Scientist: The target is putative replication factor A protein 3 from Pulicidae, possibly just one domain of it: MTVKKANGAYMRTCNGMVSLTGLVNNVDSSGRYLNIETTDKINVKVVLNEPLSEALHGWVEIVGQPMGKDTINCSQYVIIQAEKDAEEFDVKAYNYLVHLLNNAHDAFLFEP

The starting design is a 64-residue minibinder: HNFARRIERGGFTFDVTADRKLIEIRPIDDPGRVFRIRFKRPIAPEKVEPIVAALALLAADELR

The two are predicted to dock like this:
């Protein structure tokens, strides 16, 4: 199952499931929404399938369906780095990867 | 293949061919696993390091 890697800007143009990486700002008081800042500095609201009962911190990958402006319905998430040290996650490389995959997807291919 | 450059990043080695059209990616702890990415046009020399940095993130997500 292949989902398209996105940042905030490219998520706005995607019509299907995406993988979106961002730094957690907070979980709302209901535990039903996660607010993240993407690698390109866009605040995105994440609608969770299950309410969180505890705080979530650090870098996360959100796999889900974009919904309108800067909102994503989360199917699943993965904690990439629980520490809040932004220097451990290479946001510049991530944004470049998103650029390559979205603007040059016919420029290269995997070979077995 | 004629490899001219090796870069280690993110737990992987990236072997770049002299013509810069192929990158072979191997986990450092499992070098028998090889993944190949072939480019339709040669990678510009100054773009090799940024591309490897981006591919290291892809490899960590796809090849772990």
């Amino acid at each position: 199952m292949t989902v398209k890697k996105a940042n905030g800007a490219y998520m706005r143009t995607c019509n299907g499931m995406v993988s979106l990486t961002g730094l957690v700002n907070n979980v709302d008081s209901s535990g039903r929404y996660l607010n993240i800042e993407t690698t390109d500095k866009i605040n995105v609201k994440v609608v969770l399938n299950e309410p969180l009962s505890e705080a979530l911190h650090g870098w996360v990958e959100i796999v889900g369906q974009p919904m309108g402006k800067d909102t994503i319905n989360c199917s699943q998430y993965v904690i990439i780095q629980a520490e809040k040290d932004a220097e451990e996650f290479d946001v510049k490389a991530y944004n470049y990867l998103v650029h390559l995959l979205n603007n040059a997807h016919d420029a290269f291919l995997f070979e077995p | 293949h004629n490899f001219a450059r090796r870069i280690e990043r993110g737990g992987f080695t990236f072997d770049v061919t002299a013509d810069r059209k192929l990158i072979e990616i191997r986990p450092i702890d499992d070098p028998g696993r090889v993944f190949r990415i072939r480019f339709k046009r040669p990678i510009a020399p100054e773009k090799v390091e940024p591309i490897v940095a981006a591919l290291a993130l892809l490899a960590a997500d796809e090849l772990r």

How does it sit?

Colleague: The binder's fourth strand and the following loop run along target residues Ala107 to Glu111, joined by backbone hydrogen bonds. Its helix lies against the target helix carrying Ala93, Tyr94, Tyr96 and Leu97. Binder Arg9, Arg38 and Asp61 form salt bridges with target Asp90, Glu111 and Lys5, respectively. All structures and outcomes here come from computation, not experiment. Each round modifies the incumbent, the best design so far, and only improvements carry forward.

Scientist: If you tried R36K+K47Y in the binder, what would you anticipate for binding?

Colleague: A predicted decline. Lys36 keeps the arginine's backbone hydrogen bond to target Glu111 and also rests against that residue. On the helix, Tyr47 only grazes target Tyr96, as the lysine does. These contacts don't explain the loss.

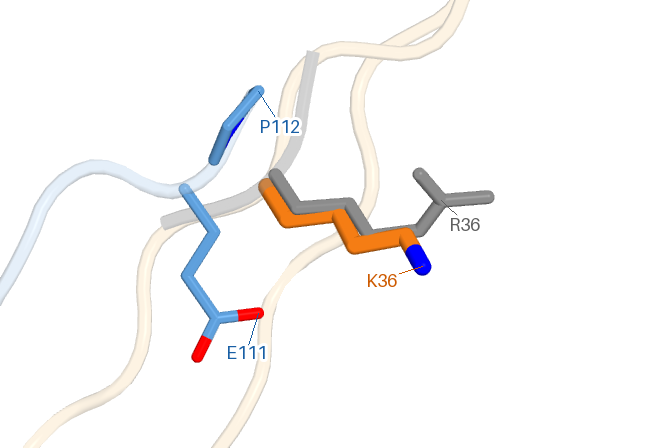
R36K near target Glu111 and Pro112, with the old side chain gray, the new one orange and target residues blue. The close-ups each come from a single predicted structure, whose polar contacts are dashed; only those that persist from model to model count as bonds in the text.

Scientist: What's your best estimate of whether R9K strengthens, weakens or preserves binding?

Colleague: Preserves it, by this estimate. Arg9, on the binder's first strand, pairs with target Asp90, while lysine finds no steady partner. That salt bridge seems dispensable.

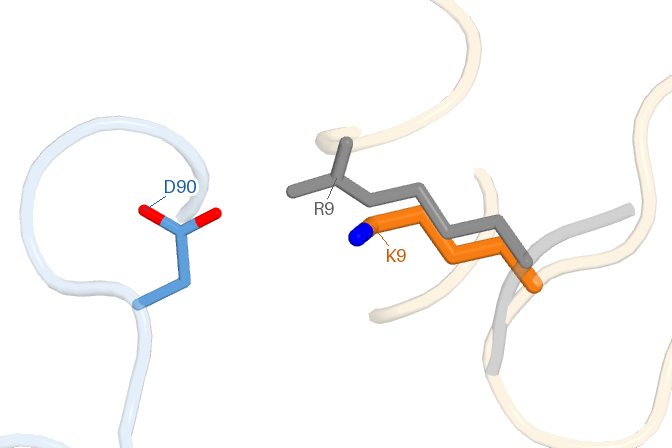
R9K beside target Asp90.

Scientist: Would K47R+A54E be worth keeping?

Colleague: No, predicted binding falls sharply. The incumbent's Lys47 brushes target Tyr96, and Ala54 nestles against Tyr96 and Leu97, but the variant cannot be placed reliably. A charge in that hydrophobic spot is a plausible cause, though both substitutions arrive together.

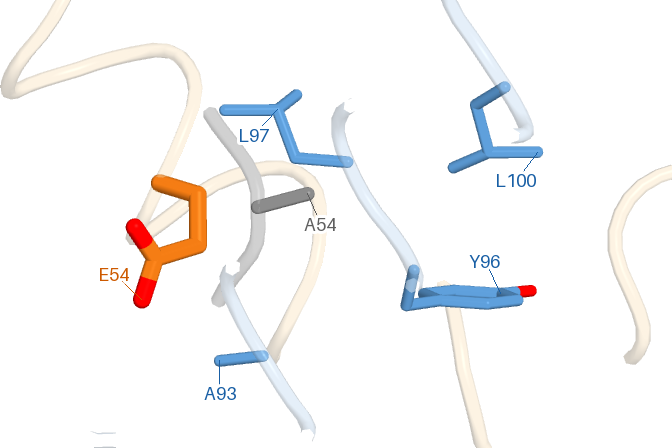
A54E with target Ala93, Tyr96, Leu97 and Leu100.

Scientist: How's binding affected by L55F?

Colleague: Very positively, in the prediction. Leu55, on the binder helix, has no lasting target contact, whereas phenylalanine reaches target Leu97, Leu100, Phe108 and Phe110. The larger ring appears to fill a hydrophobic pocket between the target's helix and strand. Binder Lys40 loses some packing with target Ala107, but this becomes the incumbent.

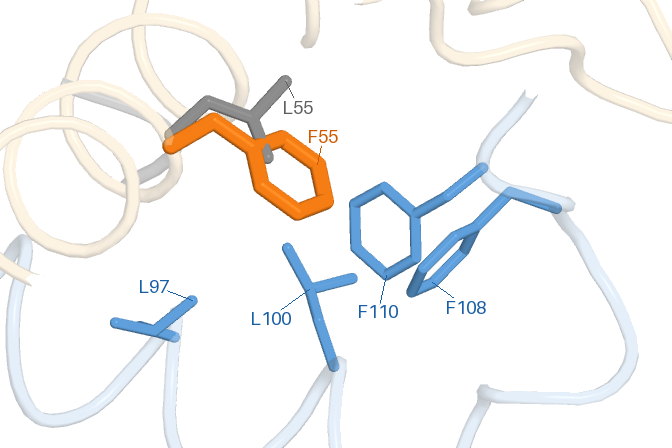
L55F among target Leu97, Leu100, Phe108 and Phe110.

Scientist: Does A54I do anything to binding?

Colleague: Yes, it's predicted to weaken it greatly. Isoleucine touches the same target Tyr96 and Leu97 as alanine, but binder Pro50 and Ile51 lose Tyr96. The branched side chain may wedge the helices apart, which new contacts elsewhere don't offset.

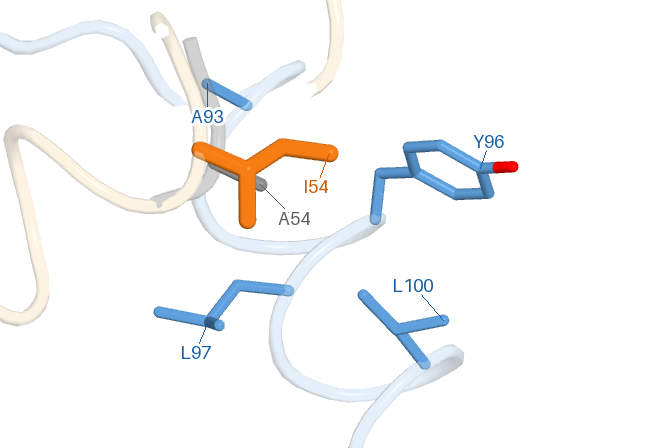
A54I with target Ala93, Tyr96, Leu97 and Leu100.

Scientist: What would you anticipate from F55P?

Colleague: A steep predicted decline. The ring that occupies the target's pocket is gone, and no dependable binding arrangement emerges. Proline also lacks the backbone hydrogen needed for helical bonding, so it may distort the binder helix.

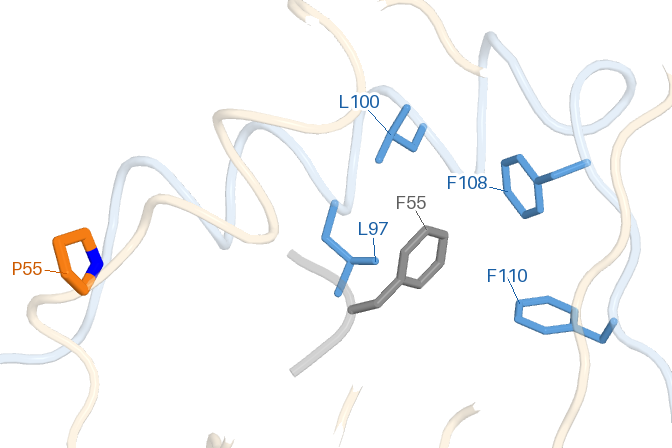
F55P laid onto the earlier design's pose, with target Leu97, Leu100, Phe108 and Phe110.

Scientist: And your estimate for F55V?

Colleague: It weakens binding, by this estimate. Valine holds none of the phenylalanine's pocket contacts, although binder Phe35 and Glu62 pick up target Pro112. It is hydrophobic but apparently too short.

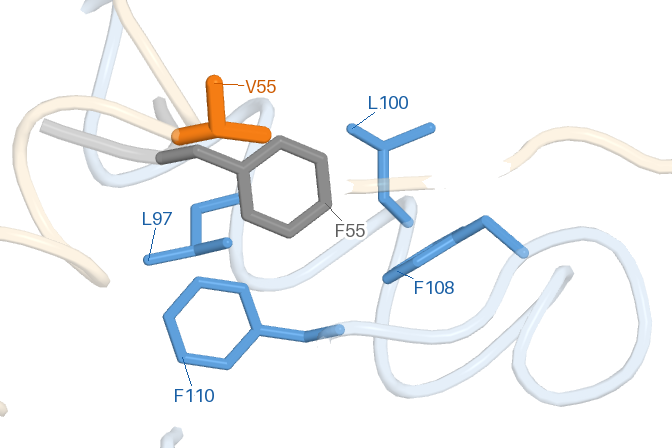
F55V with target Leu97, Leu100, Phe108 and Phe110.

Scientist: Would P50I be worth adopting?

Colleague: Yes, predicted binding improves, giving a new incumbent. Pro50, early in the binder helix, touches only target Tyr96, while isoleucine also covers Lys92 and Ala93. That broader nonpolar contact probably helps. Other contacts shift too: binder Glu62 gains target Phe110, while Ala54 loses Tyr96 and Phe55 loses Leu97.

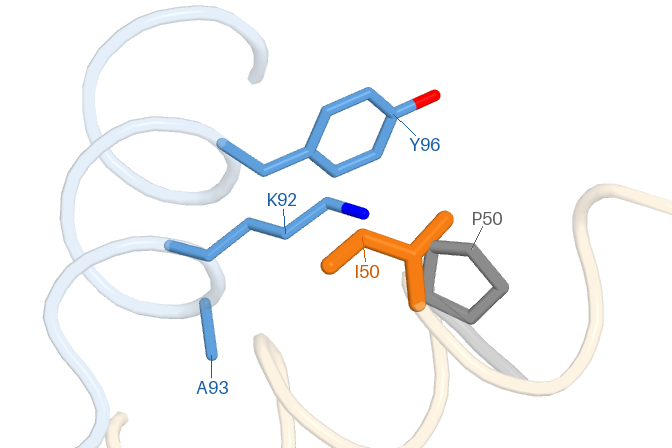
P50I against target Lys92, Ala93 and Tyr96.

Scientist: How does P45E affect binding?

Colleague: Very negatively, the prediction says. Neither residue has a steady target contact, though binder Glu62 loses target Phe110 and Pro112. Proline may help set the start of the binder helix, but the contacts don't establish a cause.

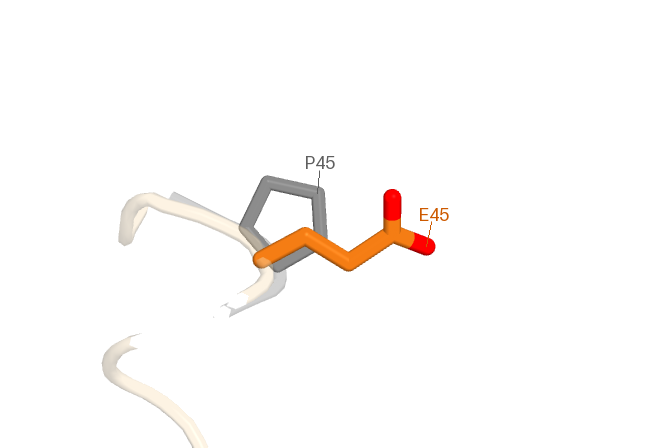
P45E, with no target residue close enough to be drawn.

Scientist: Does I25A+F55I make any difference?

Colleague: Yes, modelled binding weakens. Ile25, on the binder's third strand, skims target Phe110, and alanine loses that. Ile55 gives up the ring's contacts with target Leu100, Phe108 and Phe110. This resembles the valine result, although shrinking Ile25 could also loosen the binder's core.

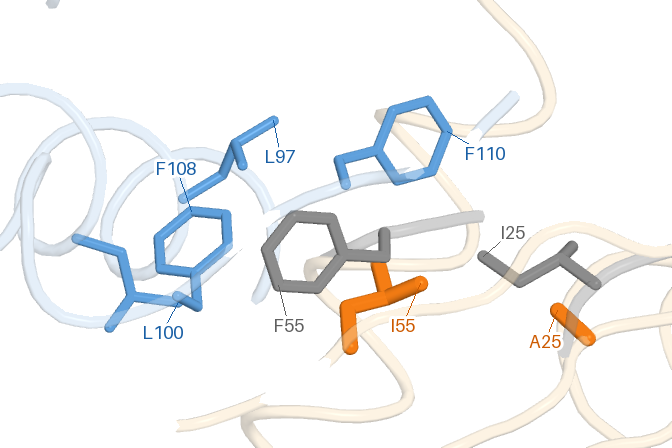
F55I and I25A with target Leu97, Leu100, Phe108 and Phe110.

Scientist: What would you expect from F39L+F55N?

Colleague: A large predicted decline. On the binder strand, Leu39 meets target Ala107 where phenylalanine meets Phe108. Polar Asn55 leaves only a glancing contact with Phe108 in the pocket, and binder Arg36 loses its backbone bond to target Glu111. Removing both rings seems to unsettle the strand pairing, but their shares can't be separated.

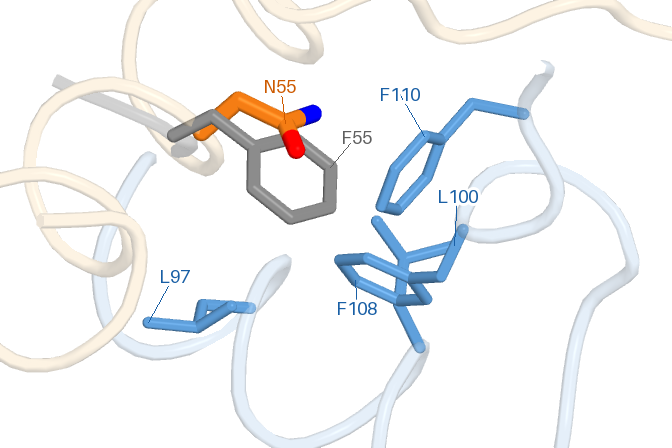
F55N with target Leu97, Leu100, Phe108 and Phe110.

Scientist: Does I37V strengthen, weaken or preserve binding?

Colleague: Preserves it, by this estimate. Both side chains lie against target Phe108 and Phe110. Valine keeps the branched shape that suits a strand, and the extra carbon seems unnecessary. The incumbent stays.

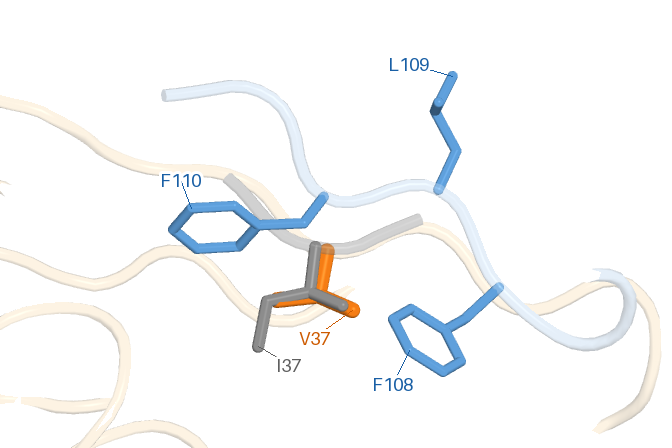
I37V beside target Phe108, Leu109 and Phe110.

Scientist: Would L57I be worth keeping?

Colleague: Not especially; predicted binding barely changes. This helix position keeps target Ala93 and Tyr94 and trades Phe89 for Leu97, apparently an even exchange of hydrophobic contacts.

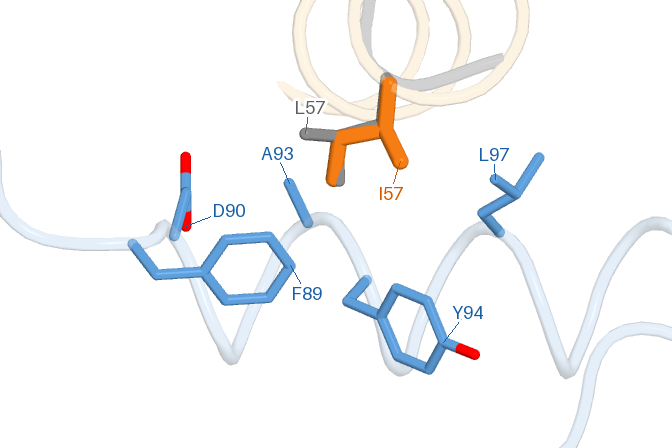
L57I with target Phe89, Ala93, Tyr94 and Leu97.

Scientist: How's binding affected by K40D?

Colleague: The predicted effect is strongly negative. Lys40, in the loop after the binder's fourth strand, rests against target Asp106 and Ala107 and hydrogen-bonds to their backbone. With aspartate, the complex has no trustworthy placement. A short acidic side chain probably loses the hold on Asp106 and repels it as well.

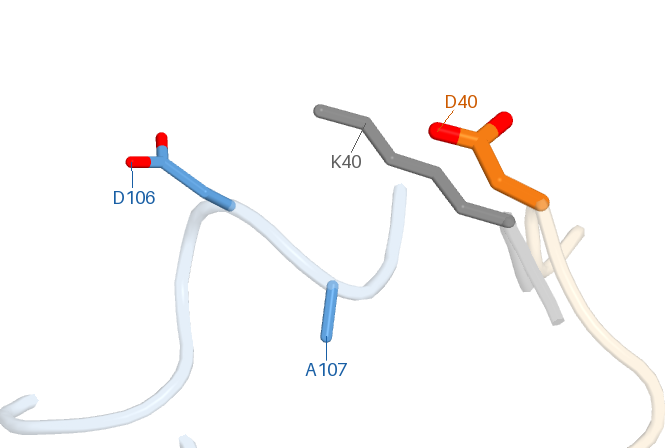
K40D laid onto the earlier design's pose, near target Asp106 and Ala107.

Scientist: Does I50L+D61Q do anything?

Colleague: Yes, it weakens predicted binding. Leu50 keeps target Lys92 and Tyr96 but loses Ala93. Late in the binder helix, Gln61 replaces the aspartate's salt bridge to target Lys5 with a hydrogen bond and removes a negative charge near the target's own Glu61. Binder Phe35 and Glu62 also lose target Phe110. Either substitution could be responsible.

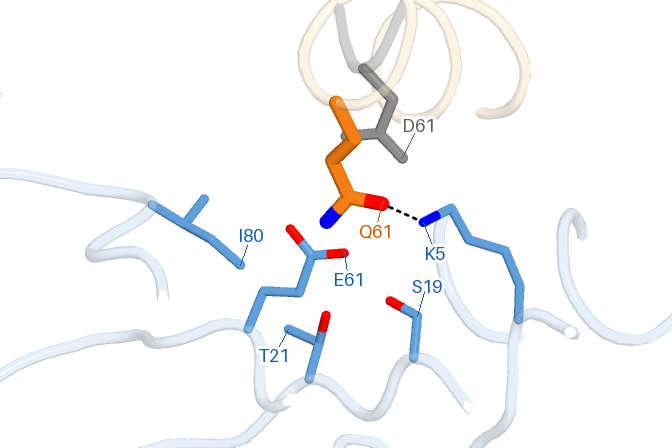
D61Q with target Lys5, Glu61 and Ile80.

Scientist: What would you anticipate from A54E alone?

Colleague: A severe predicted decline. Alanine sits against target Leu97, and with glutamate no convincing complex forms. So this substitution is damaging without K47R. Since isoleucine also fares badly, limited room is the likely common cause, with buried charge an added cost.

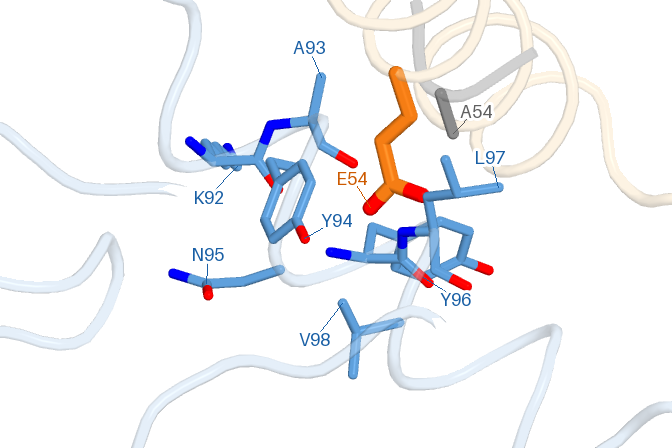
A54E laid onto the earlier design's pose, with target Ala93, Tyr96 and Leu97.

Scientist: What's your estimate for V34L+D61S?

Colleague: It strengthens binding, by this estimate, and becomes the incumbent. In a binder loop, Leu34 brushes target Pro112 as well as the Glu111 that valine grazes. Ser61 hydrogen-bonds to target Lys5, giving up the salt bridge but also the like charge near target Glu61. That relief could help, yet glutamine offers it too in a pair that fares worse, so neither substitution can take the credit.

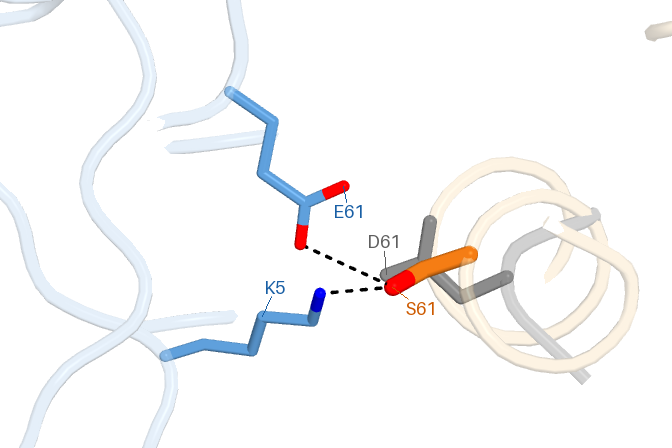
D61S with target Lys5 and Glu61.

Scientist: Would E62R be worth adopting?

Colleague: No, predicted binding drops steeply. Glu62, near the end of the binder helix, lies against target Phe110, which arginine hardly reaches. Binder Ser61 also loses its bond to target Lys5. Perhaps the positive charge is unwelcome near that lysine.

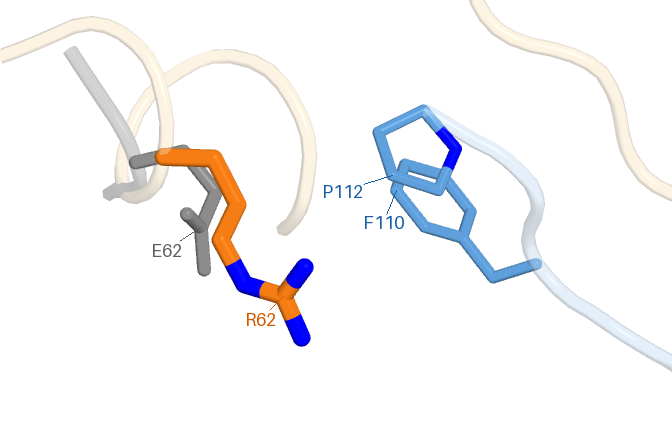
E62R near target Phe110 and Pro112.

Scientist: How does I37V affect binding in this incumbent?

Colleague: It doesn't, really, in the prediction. Isoleucine now contacts only target Phe108, while valine adds Phe110, and binder Ile50 regains target Lys92. Extra contacts evidently need not bring a gain, and Ile37 stays.

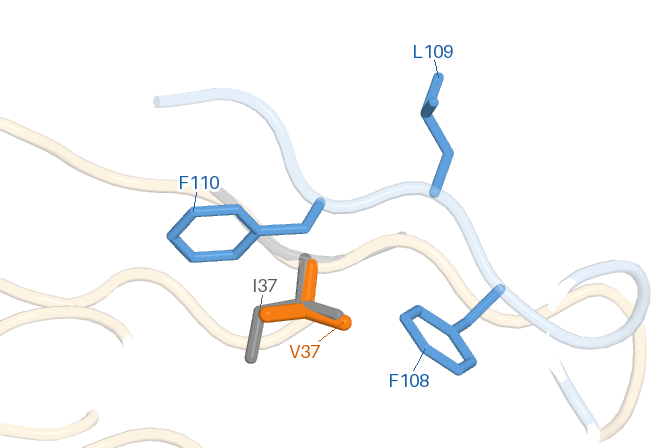
I37V with target Phe108, Leu109 and Phe110.

Scientist: Which design comes out best overall?

Colleague: The one carrying V34L+P50I+L55F+D61S, predicted to bind far better than the start, with a confidently modelled interface: HNFARRIERGGFTFDVTADRKLIEIRPIDDPGRLFRIRFKRPIAPEKVEIIVAAFALLAASELR

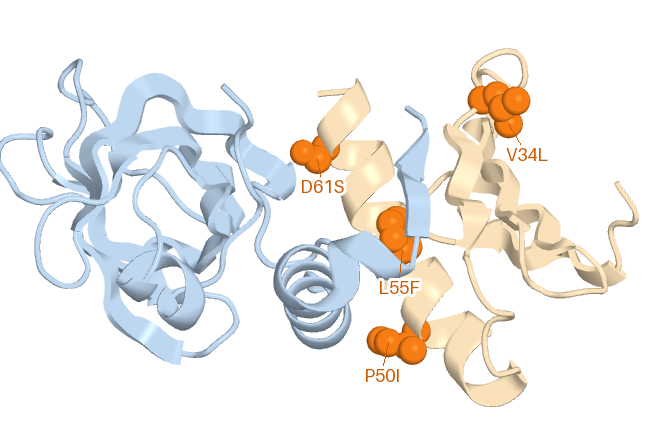
The whole final complex, with the target pale blue, the binder pale orange and side chains that differ from the start as orange spheres.

Scientist: So what does this target want from a binder?

Colleague: The predictions favor a strand paired with target Ala107 to Glu111, beside a helix that covers the neighboring hydrophobic surface. The clearest gain is phenylalanine at binder position 55, reaching target Leu100, Phe108 and Phe110; every alternative tried there does worse. They also favor isoleucine at 50 against target Ala93 and Tyr96, little alanine at 54 against Leu97, and lysine at 40 beside Asp106. Binder Phe39 and Leu58 supply further hydrophobic contact, though neither is tested alone.

Position 37 accepts isoleucine or valine, 57 accepts leucine or isoleucine, and Arg9's salt bridge looks optional. Leu34 and Ser61 are supported only as a pair. The predictions argue against bulk or charge at 54, aspartate at 40, arginine at 62, and exchanging Pro45 for glutamate, even though that proline has no steady contact with the target.